Fitting a nanobody to a phenylalanine-rich patch of placenta associated 8

A helix-borne phenylalanine is the landmark of this site, flanked by more phenylalanines and a run of cysteines. The target is placenta associated 8, tandem duplicate 1, from the fish group Percomorphaceae, possibly just one domain of it. The binder is a nanobody. Every structure and binding change here is a model's prediction, not an experimental observation.

Target sequence: MAVTNQPGRYEPSDFQTGLCDCCEDFRTCCYGFFCFPCLGCSIASDMDECCLCGTGMPIRSVYRTRYNIRGSLCQDYLTAGCFPICATCQLKRDIDRRKEQGIF

Starting nanobody: QVQLQESGGGLVQAGGSLRLSCAASGRTDSILIMAWFRQTPGKEREFVAAISRSSGETLYADSVKGRLTISRGNAKNTVSLQMNVLKPDDTAVYYCAAAAIEDHEPHVYWGQGTQVTVSS

In silico complex, binder last:
């Protein structure tokens, strides 16, 4: 039986970087443009998901709910659909920061 | 919408140096990243180096770290690749690339490439 973190362990918060803060992590931004599938696979690996599941609305909505990040499914859908590189980079930046903070 | 022109390629002996240059023209205000890739026949294009247009922050492939240096030129839409201590393995066609967002769409533009040949 797998043991996972309990729901509600995290305080309400926001993504730690802005949607289009590409300068915040140049490496992530470069992966977003030059190898978008690589960025997706990196996120999927971090989240223990299939390599193909690391981009788009589903992984974003799961991440927000898991870490109690404010937003909505409608916002996730529009953000991931209209700004896929920015949304995916924002997600990866947030994961990396949570790893550094010891709360991932 | 963005045109890239590479220059500076040629033949050089192992251990030598070469400076590549790339100039962007057209709708260059949308460019966020300029980069160099290289390709040998029968292989996929390999990332070499990238530089942020706005911050000047750089990123290098491990295979070229310490030997190649990307920098912005005098014009903000020009980049250079200083290549030192060249090895025969560095022989390839070097491509300039530009990553941009135009009307909410990501685009990657490629130059025609410049041949670098390193003789032993």
């Amino acid at each position: 039986m797998a043991v996972t973190n309990q729901p509600g362990r995290y305080e309400p918060s926001d993504f730690q970087t802005g949607l289009c803060d590409c300068c915040e992590d140049f490496r992530t931004c470069c992966y977003g443009f030059f190898c978008f599938p690589c960025l997706g696979c990196s996120i999927a690996s971090d989240m223990d998901e299939c390599c193909l599941c690391g981009t788009g609305m589903p992984i974003r909505s799961v991440y927000r709910t898991r870490y109690n990040i404010r937003g909505s499914l409608c916002q996730d859908y529009l953000t991931a659909g209209c700004f896929p590189i920015c949304a995916t980079c924002q997600l990866k930046r947030d994961i990396d920061r949570r790893k550094e903070q010891g709360i991932f | 919408q963005v045109q890239l022109q590479e220059s500076g390629g040629g033949l050089v002996q192992a251990g030598g140096s070469l400076r590549l240059s790339c100039a962007a023209s057209g709708r260059t205000d949308s460019i966020l990243i300029m980069a160099w890739f290289r390709q040998t026949p029968g292989k996929e294009r390999e990332f070499v180096a990238a530089i942020s247009r706005s911050s000047g922050e750089t990123l290098y492939a491990d295979s070229v770290k310490g030997r190649l240096t990307i920098s912005r030129g005098n014009a903000k839409n020009t980049v250079s690749l200083q290549m030192n201590v060249l090895k025969p393995d560095d022989t390839a066609v070097y491509y300039c690339a530009a990553a941009a967002i135009e009307d909410h769409e990501p685009h990657v533009y490629w130059g025609q490439g410049t041949q670098v040949t390193v003789s032993s």

Residues are numbered sequentially along each chain, without an antibody numbering scheme. Each candidate mutates the parent, the best nanobody so far, and is compared with it.

1. S52E and A99I change the binder's Ser52, which rests on target Phe26 from CDR2, and Ala99, which meets target Phe33 and Phe34 from CDR3. Does predicted binding drop? Result: yes, sharply. The model cannot place the nanobody with confidence. Larger side chains may crowd these rings, but the two effects cannot be separated. The starting design remains the parent.

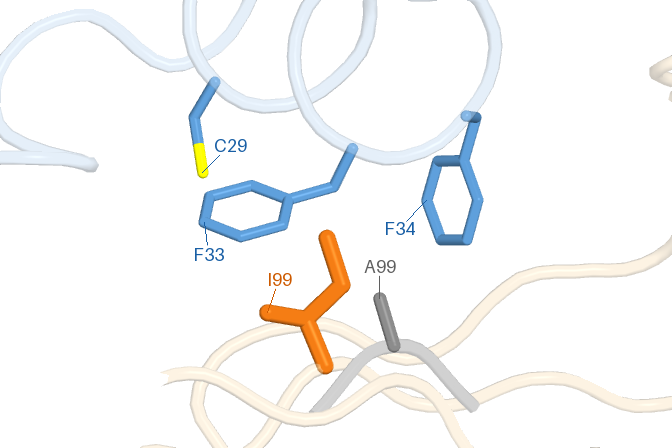
A99I beside target Cys29, Phe33 and Phe34, with the old side chain in gray, the new one in orange and target residues in blue. Each close-up shows one of several predicted models, with close polar atoms joined by dashes; some don't hold up in repeat predictions, and the text doesn't count them.

2. S52T adds a methyl group beside target Phe26, while V108S replaces a CDR3 valine lying against target Phe33 and Phe34. Does predicted binding rise? Result: no, it falls a long way. Again no reliable pose emerges. Serine plausibly strips nonpolar cover from the rings, though threonine's branch could also be responsible.

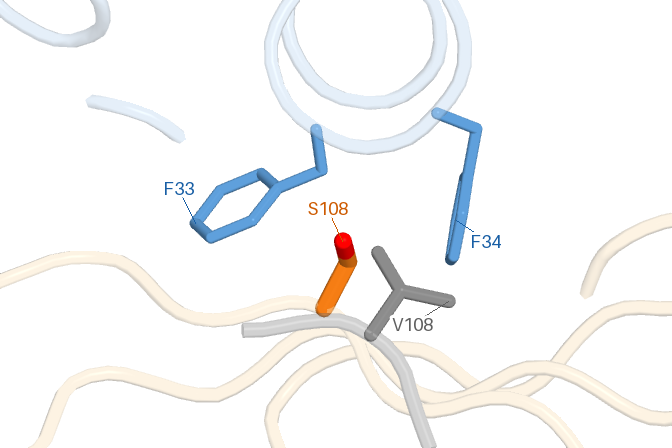
V108S with target Phe33 and Phe34.

3. P106A removes a CDR3 proline that touches target Phe33 and Ile85. Does it bring stronger binding than the parent's? Result: yes, stronger binding is predicted. Ala106 keeps the same neighbours. The binder's Ile101 gains target Cys20 and Cys22, its Leu32 moves from target Phe33 to Cys22, and its Ala50 and Leu59 leave target Phe26. Removing proline's ring may let the loop settle nearer the cysteines. This candidate becomes the parent.

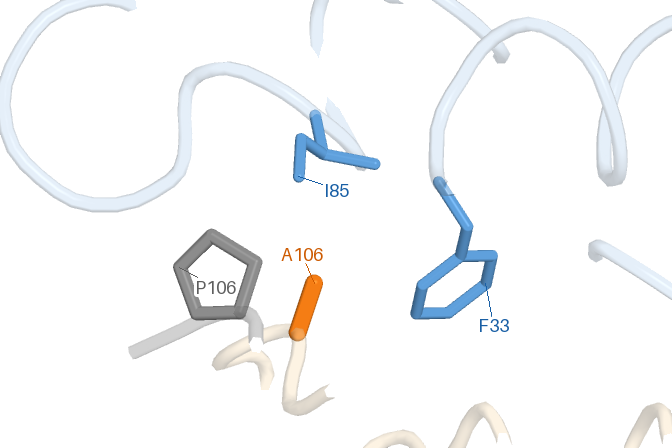
P106A with target Phe33 and Ile85.

4. A100I and I101N alter adjacent CDR3 residues. The binder's Ala100 only grazes target Phe33, whereas Ile101 nestles among target Cys20, Cys22, Phe33 and Cys86. Which way does predicted binding move? Result: steeply downward. Ile100 stays peripheral, Asn101 makes only glancing contact, and the binder's Glu105 loses target Phe83. A polar amide in this greasy hollow is the likelier cause, although it is not tested alone.

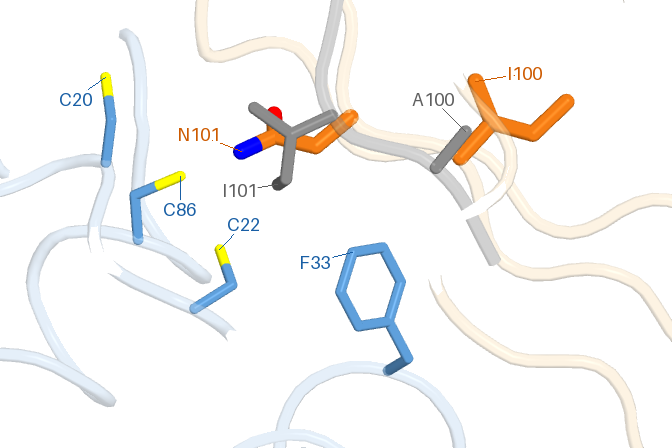
I101N and A100I with target Cys20, Cys22, Phe33 and Cys86.

5. L32I shifts the branch point of a CDR1 leucine that leans on target Cys22. Is this candidate a stronger or weaker binder? Result: neither, it is predicted to be about on par. Ile32 keeps Cys22 and also reaches target Phe33, so either isomer seems to serve, and an added contact need not be an advantage. The parent keeps Leu32.

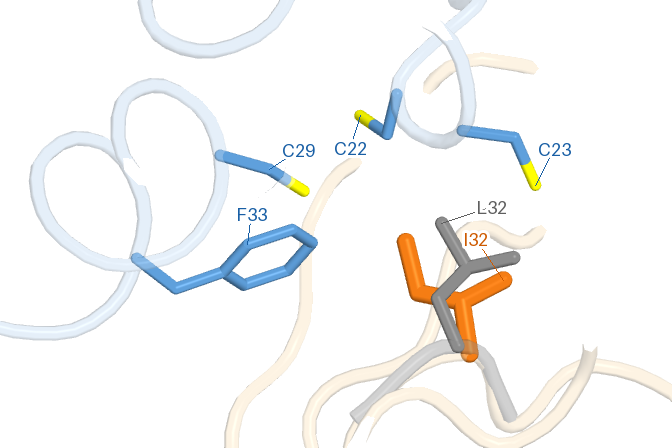
L32I with target Cys22, Cys23, Cys29 and Phe33.

6. I101F puts a ring in place of the isoleucine among target Cys20, Cys22, Phe33 and Cys86. How does its affinity compare with the parent's? Result: it is predicted to fall short. Phe101 retains Phe33 and Cys86 but loses Cys20 and Cys22. The binder's His104 and Glu105 also lose target Cys20 and Phe83, respectively. Hydrophobicity alone seems insufficient, as the bulky ring may displace the loop.

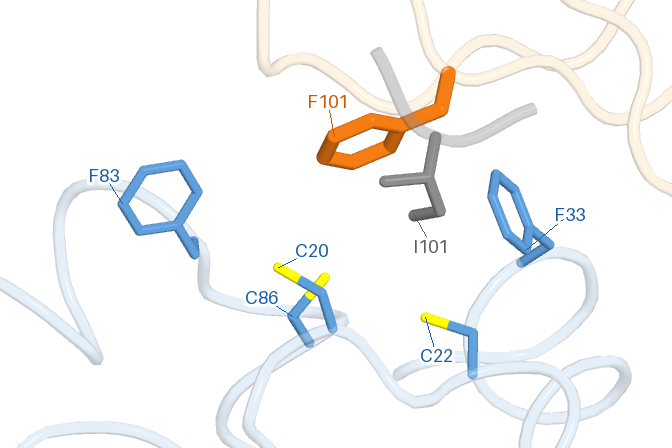
I101F with target Cys20, Cys22, Phe33, Phe83 and Cys86.

7. I51L and L59V both lie in CDR2, where the binder's Ile51 skims target Phe26 and Leu59 sits on target Cys30. Does predicted binding drop? Result: yes, heavily. Leu51 stays marginal, while Val59 trades Cys30 for target Phe26 and Arg27. Valine may be too short to cover the cysteine, or Leu51 may disturb the loop's own packing.

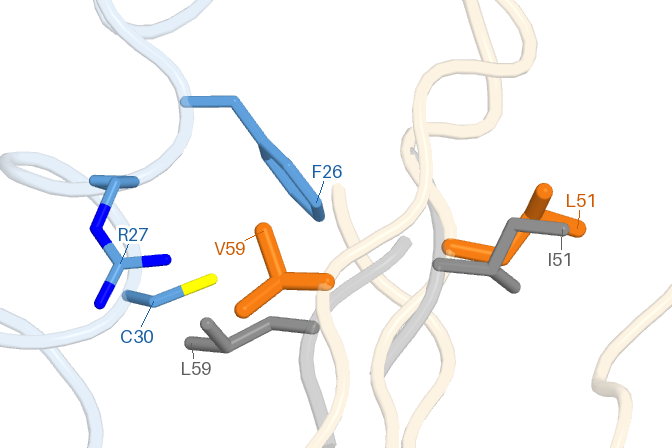
L59V and I51L with target Phe26, Arg27 and Cys30.

8. A99V enlarges only the CDR3 alanine set against target Phe33 and Phe34. Does predicted binding rise? Result: no, it plunges. The model finds no convincing docked arrangement, just as when isoleucine occupied this position. This time the mutation stands alone, suggesting that the rings leave room for a methyl group but not a branched side chain.

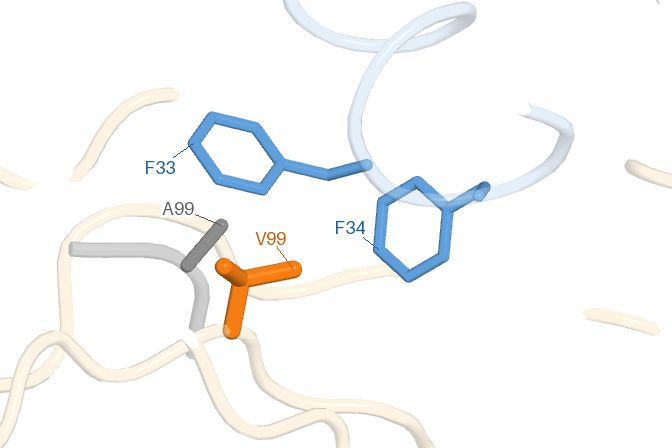
A99V with target Phe33 and Phe34.

9. I33L changes the binder's Ile33, which spans target Phe26, Cys29, Cys30 and Phe34 from CDR1. It comes with I101D, in the hollow lined by target Cys20, Cys22, Phe33 and Cys86. Does the pair bring stronger binding? Result: no, predicted binding weakens greatly. Leu33 keeps the phenylalanines but loses the cysteines, and Asp101 merely brushes Cys20. Both poorer shape and a charge in nonpolar surroundings could contribute.

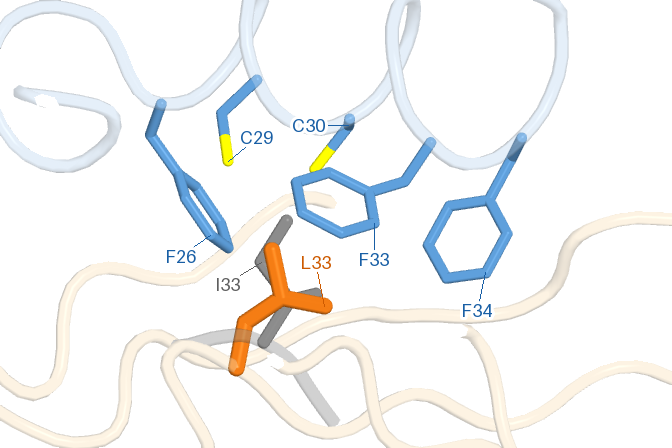
I33L with target Phe26, Cys29, Cys30, Phe33 and Phe34.

10. I33V shortens the CDR1 isoleucine touching target Phe26, Cys29, Cys30 and Phe34, while E57Y replaces a CDR2 glutamate lying on Phe26. Which way does predicted binding move? Result: far downward. Tyr57 still meets Phe26, but Val33 loses Cys29 and Cys30, as leucine did. Isoleucine's shape may be what reaches these cysteines, though the tyrosine could share the blame.

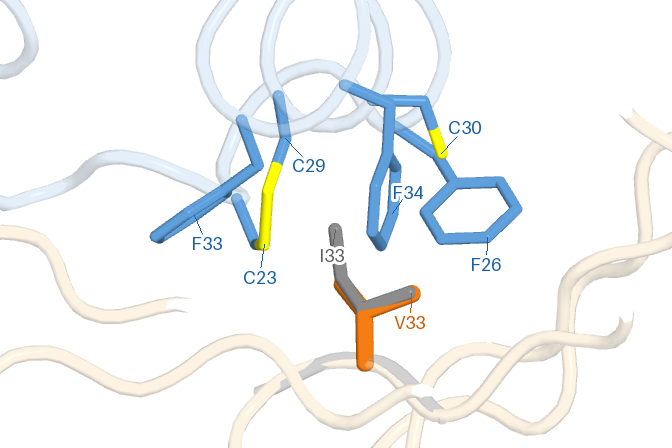
I33V with target Phe26, Cys29, Cys30 and Phe34.

11. S54N and E57R alter CDR2, where the binder's Ser54 lightly touches target Cys23 and Glu57 rests on target Phe26. Is this a stronger or weaker binder? Result: weaker, the model predicts. Asn54 has no lasting target contact, while Arg57 stays on Phe26. The charge reversal might matter, but the contacts offer no clear explanation.

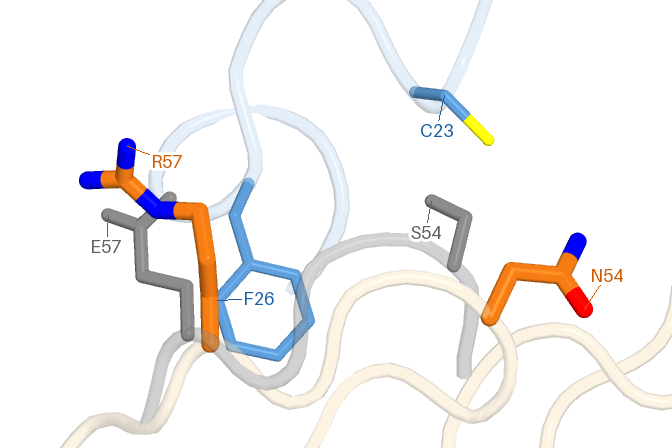
E57R and S54N with target Cys23 and Phe26.

12. L32R and S52R introduce arginines where the binder's Leu32 meets target Cys22 and its Ser52 meets target Phe26. How does affinity compare with the parent's? Result: it is predicted to fall far short. Arg52 lies against Phe26 and target Cys23, hydrogen bonding to the latter's backbone. However, Arg32 gives up Cys22 and hardly reaches Cys23, and the binder's Ile101 loses target Cys20. The hydrogen bond apparently cannot offset the cost of fitting long, charged side chains here.

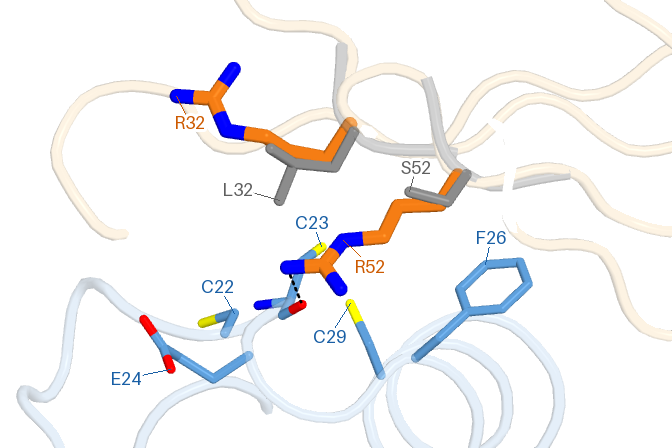
S52R and L32R with target Cys22, Cys23, Glu24 and Phe26.

13. E57D shortens the CDR2 glutamate on target Phe26 while keeping its charge. Does predicted binding drop? Result: yes, it does. Asp57 still touches Phe26, and the binder's Ala50 and Leu59 regain that ring, so lost partners do not explain it. Negative charge alone is evidently not enough, and glutamate may offer the most suitable reach and shape.

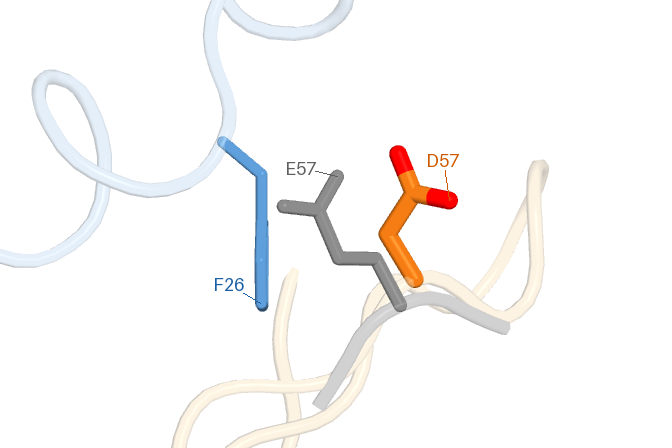
E57D with target Phe26.

14. I101V trims a carbon from the isoleucine among target Cys20, Cys22, Phe33 and Cys86. Does predicted binding rise? Result: no, it falls. Val101 loses Cys22 and keeps the rest. With phenylalanine apparently too bulky and valine probably leaving space unfilled, this hollow seems to prefer an intermediate size.

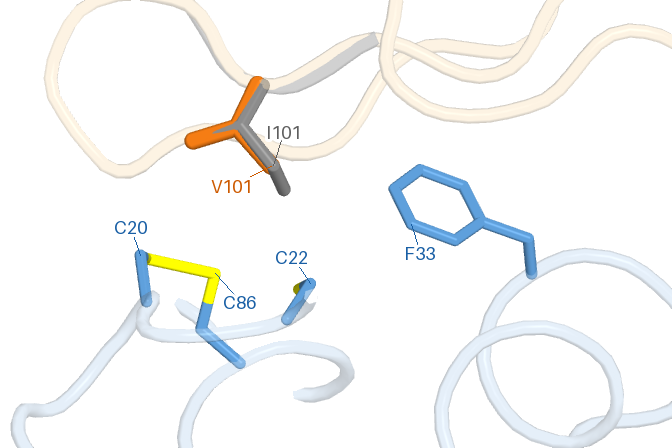
I101V with target Cys20, Cys22, Phe33 and Cys86.

15. A100L and H104R change CDR3, where the binder's Ala100 grazes target Phe33 and His104 lies against target Cys20 and Phe83. Does the pair bring stronger binding? Result: yes, stronger binding is predicted. Leu100 remains peripheral and Arg104 keeps histidine's partners. The binder's Leu32 and Ile33 gain target Phe33, while its Ile101 loses target Cys22. Arginine's long chain and flat, charged tip can suit an aromatic neighbour, but neither mutation can be credited alone. Both enter the new parent.

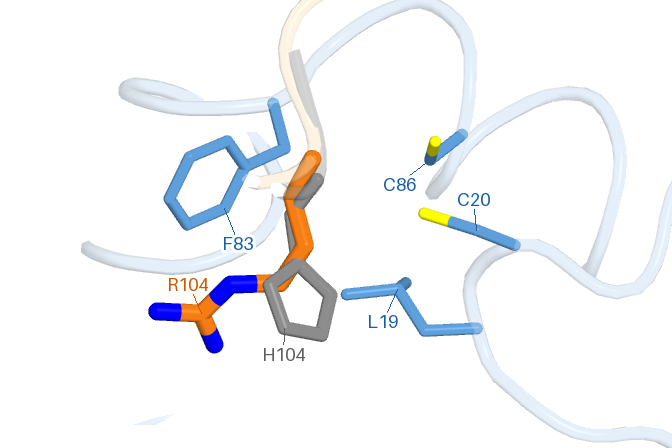
H104R with target Leu19, Cys20, Phe83 and Cys86.

16. I51L revisits the CDR2 isoleucine skimming target Phe26, now with R104Q, which removes the positive charge beside target Cys20 and Phe83. Which way does predicted binding move? Result: downward. Both new residues keep their predecessors' partners, so the contacts say little. Glutamine may suit the ring less well than arginine, but I51L has now appeared in two weaker candidates and is also a suspect.

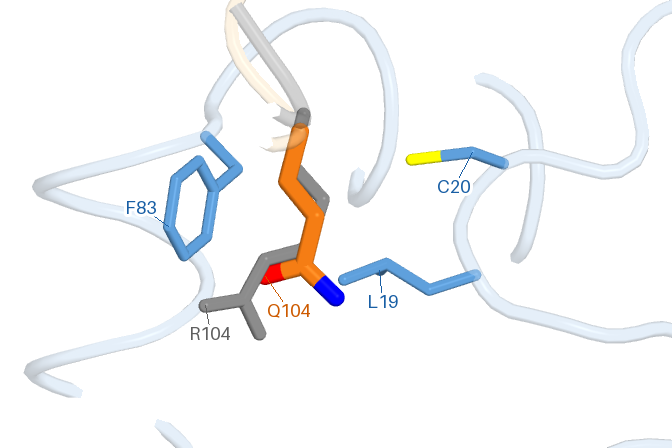
R104Q with target Leu19, Cys20 and Phe83.

17. I101L reshapes the CDR3 residue touching target Cys20, Phe33 and Cys86, while E105L replaces the glutamate against target Phe83. Is this a stronger or weaker binder? Result: stronger, by the model's estimate. Both leucines keep those partners, and the binder's Ala97 and Ala99 pick up target Phe34. Leu101 preserves isoleucine's size, and Leu105 plausibly suits a nonpolar ring better than a carboxylate does, though their contributions are not separated. Both are carried forward.

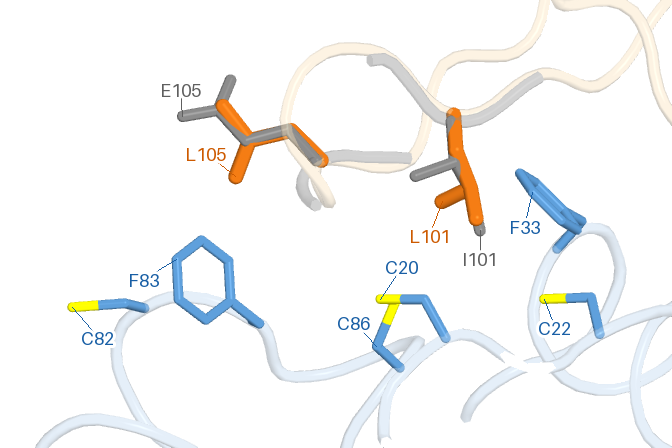
I101L and E105L with target Cys20, Phe33, Phe83 and Cys86.

Candidate 17 is the best design overall. It carries A100L, I101L, H104R, E105L and P106A, all in CDR3, and is predicted to bind far better than the starting nanobody, with a confidently modelled interface.

Final nanobody: QVQLQESGGGLVQAGGSLRLSCAASGRTDSILIMAWFRQTPGKEREFVAAISRSSGETLYADSVKGRLTISRGNAKNTVSLQMNVLKPDDTAVYYCAAALLEDRLAHVYWGQGTQVTVSS

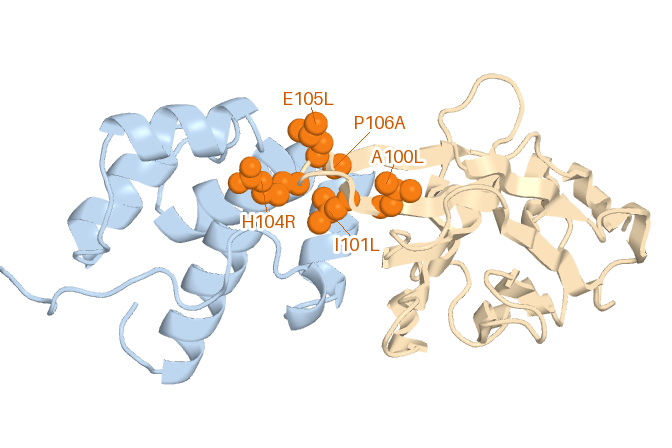
The final complex, with the target in pale blue, the binder in pale orange and side chains that differ from the start as orange spheres.

What does this target want? The predictions favor closely fitted nonpolar packing around its Phe33 and Phe34. On the binder, that means a small Ala99, alanine over proline at 106, and probably a hydrophobic Val108, with Ala35, Ala97 and framework Phe37 also meeting target Phe34. The binder's Ile33 bridges the phenylalanines and target Cys29 and Cys30, while position 32 accepts leucine or isoleucine.

Toward target Cys20, Cys86 and Phe83, the predictions favor a medium aliphatic side chain at binder position 101, with Arg104 and Leu105 nearby. Those two, like Leu100 and Leu101, are supported only by paired mutations. Around target Phe26 and Cys30, they favor leaving the binder's Ser52, Glu57 and Leu59 alone.

The clearest things to avoid are branching at binder position 99, a ring or a shorter chain at 101, and aspartate at 57. Paired mutations also argue against polar or charged residues at 32, 101 and 108, and against replacing Ile33 or Ile51. In these models, the right size and shape matter more than simply adding contacts.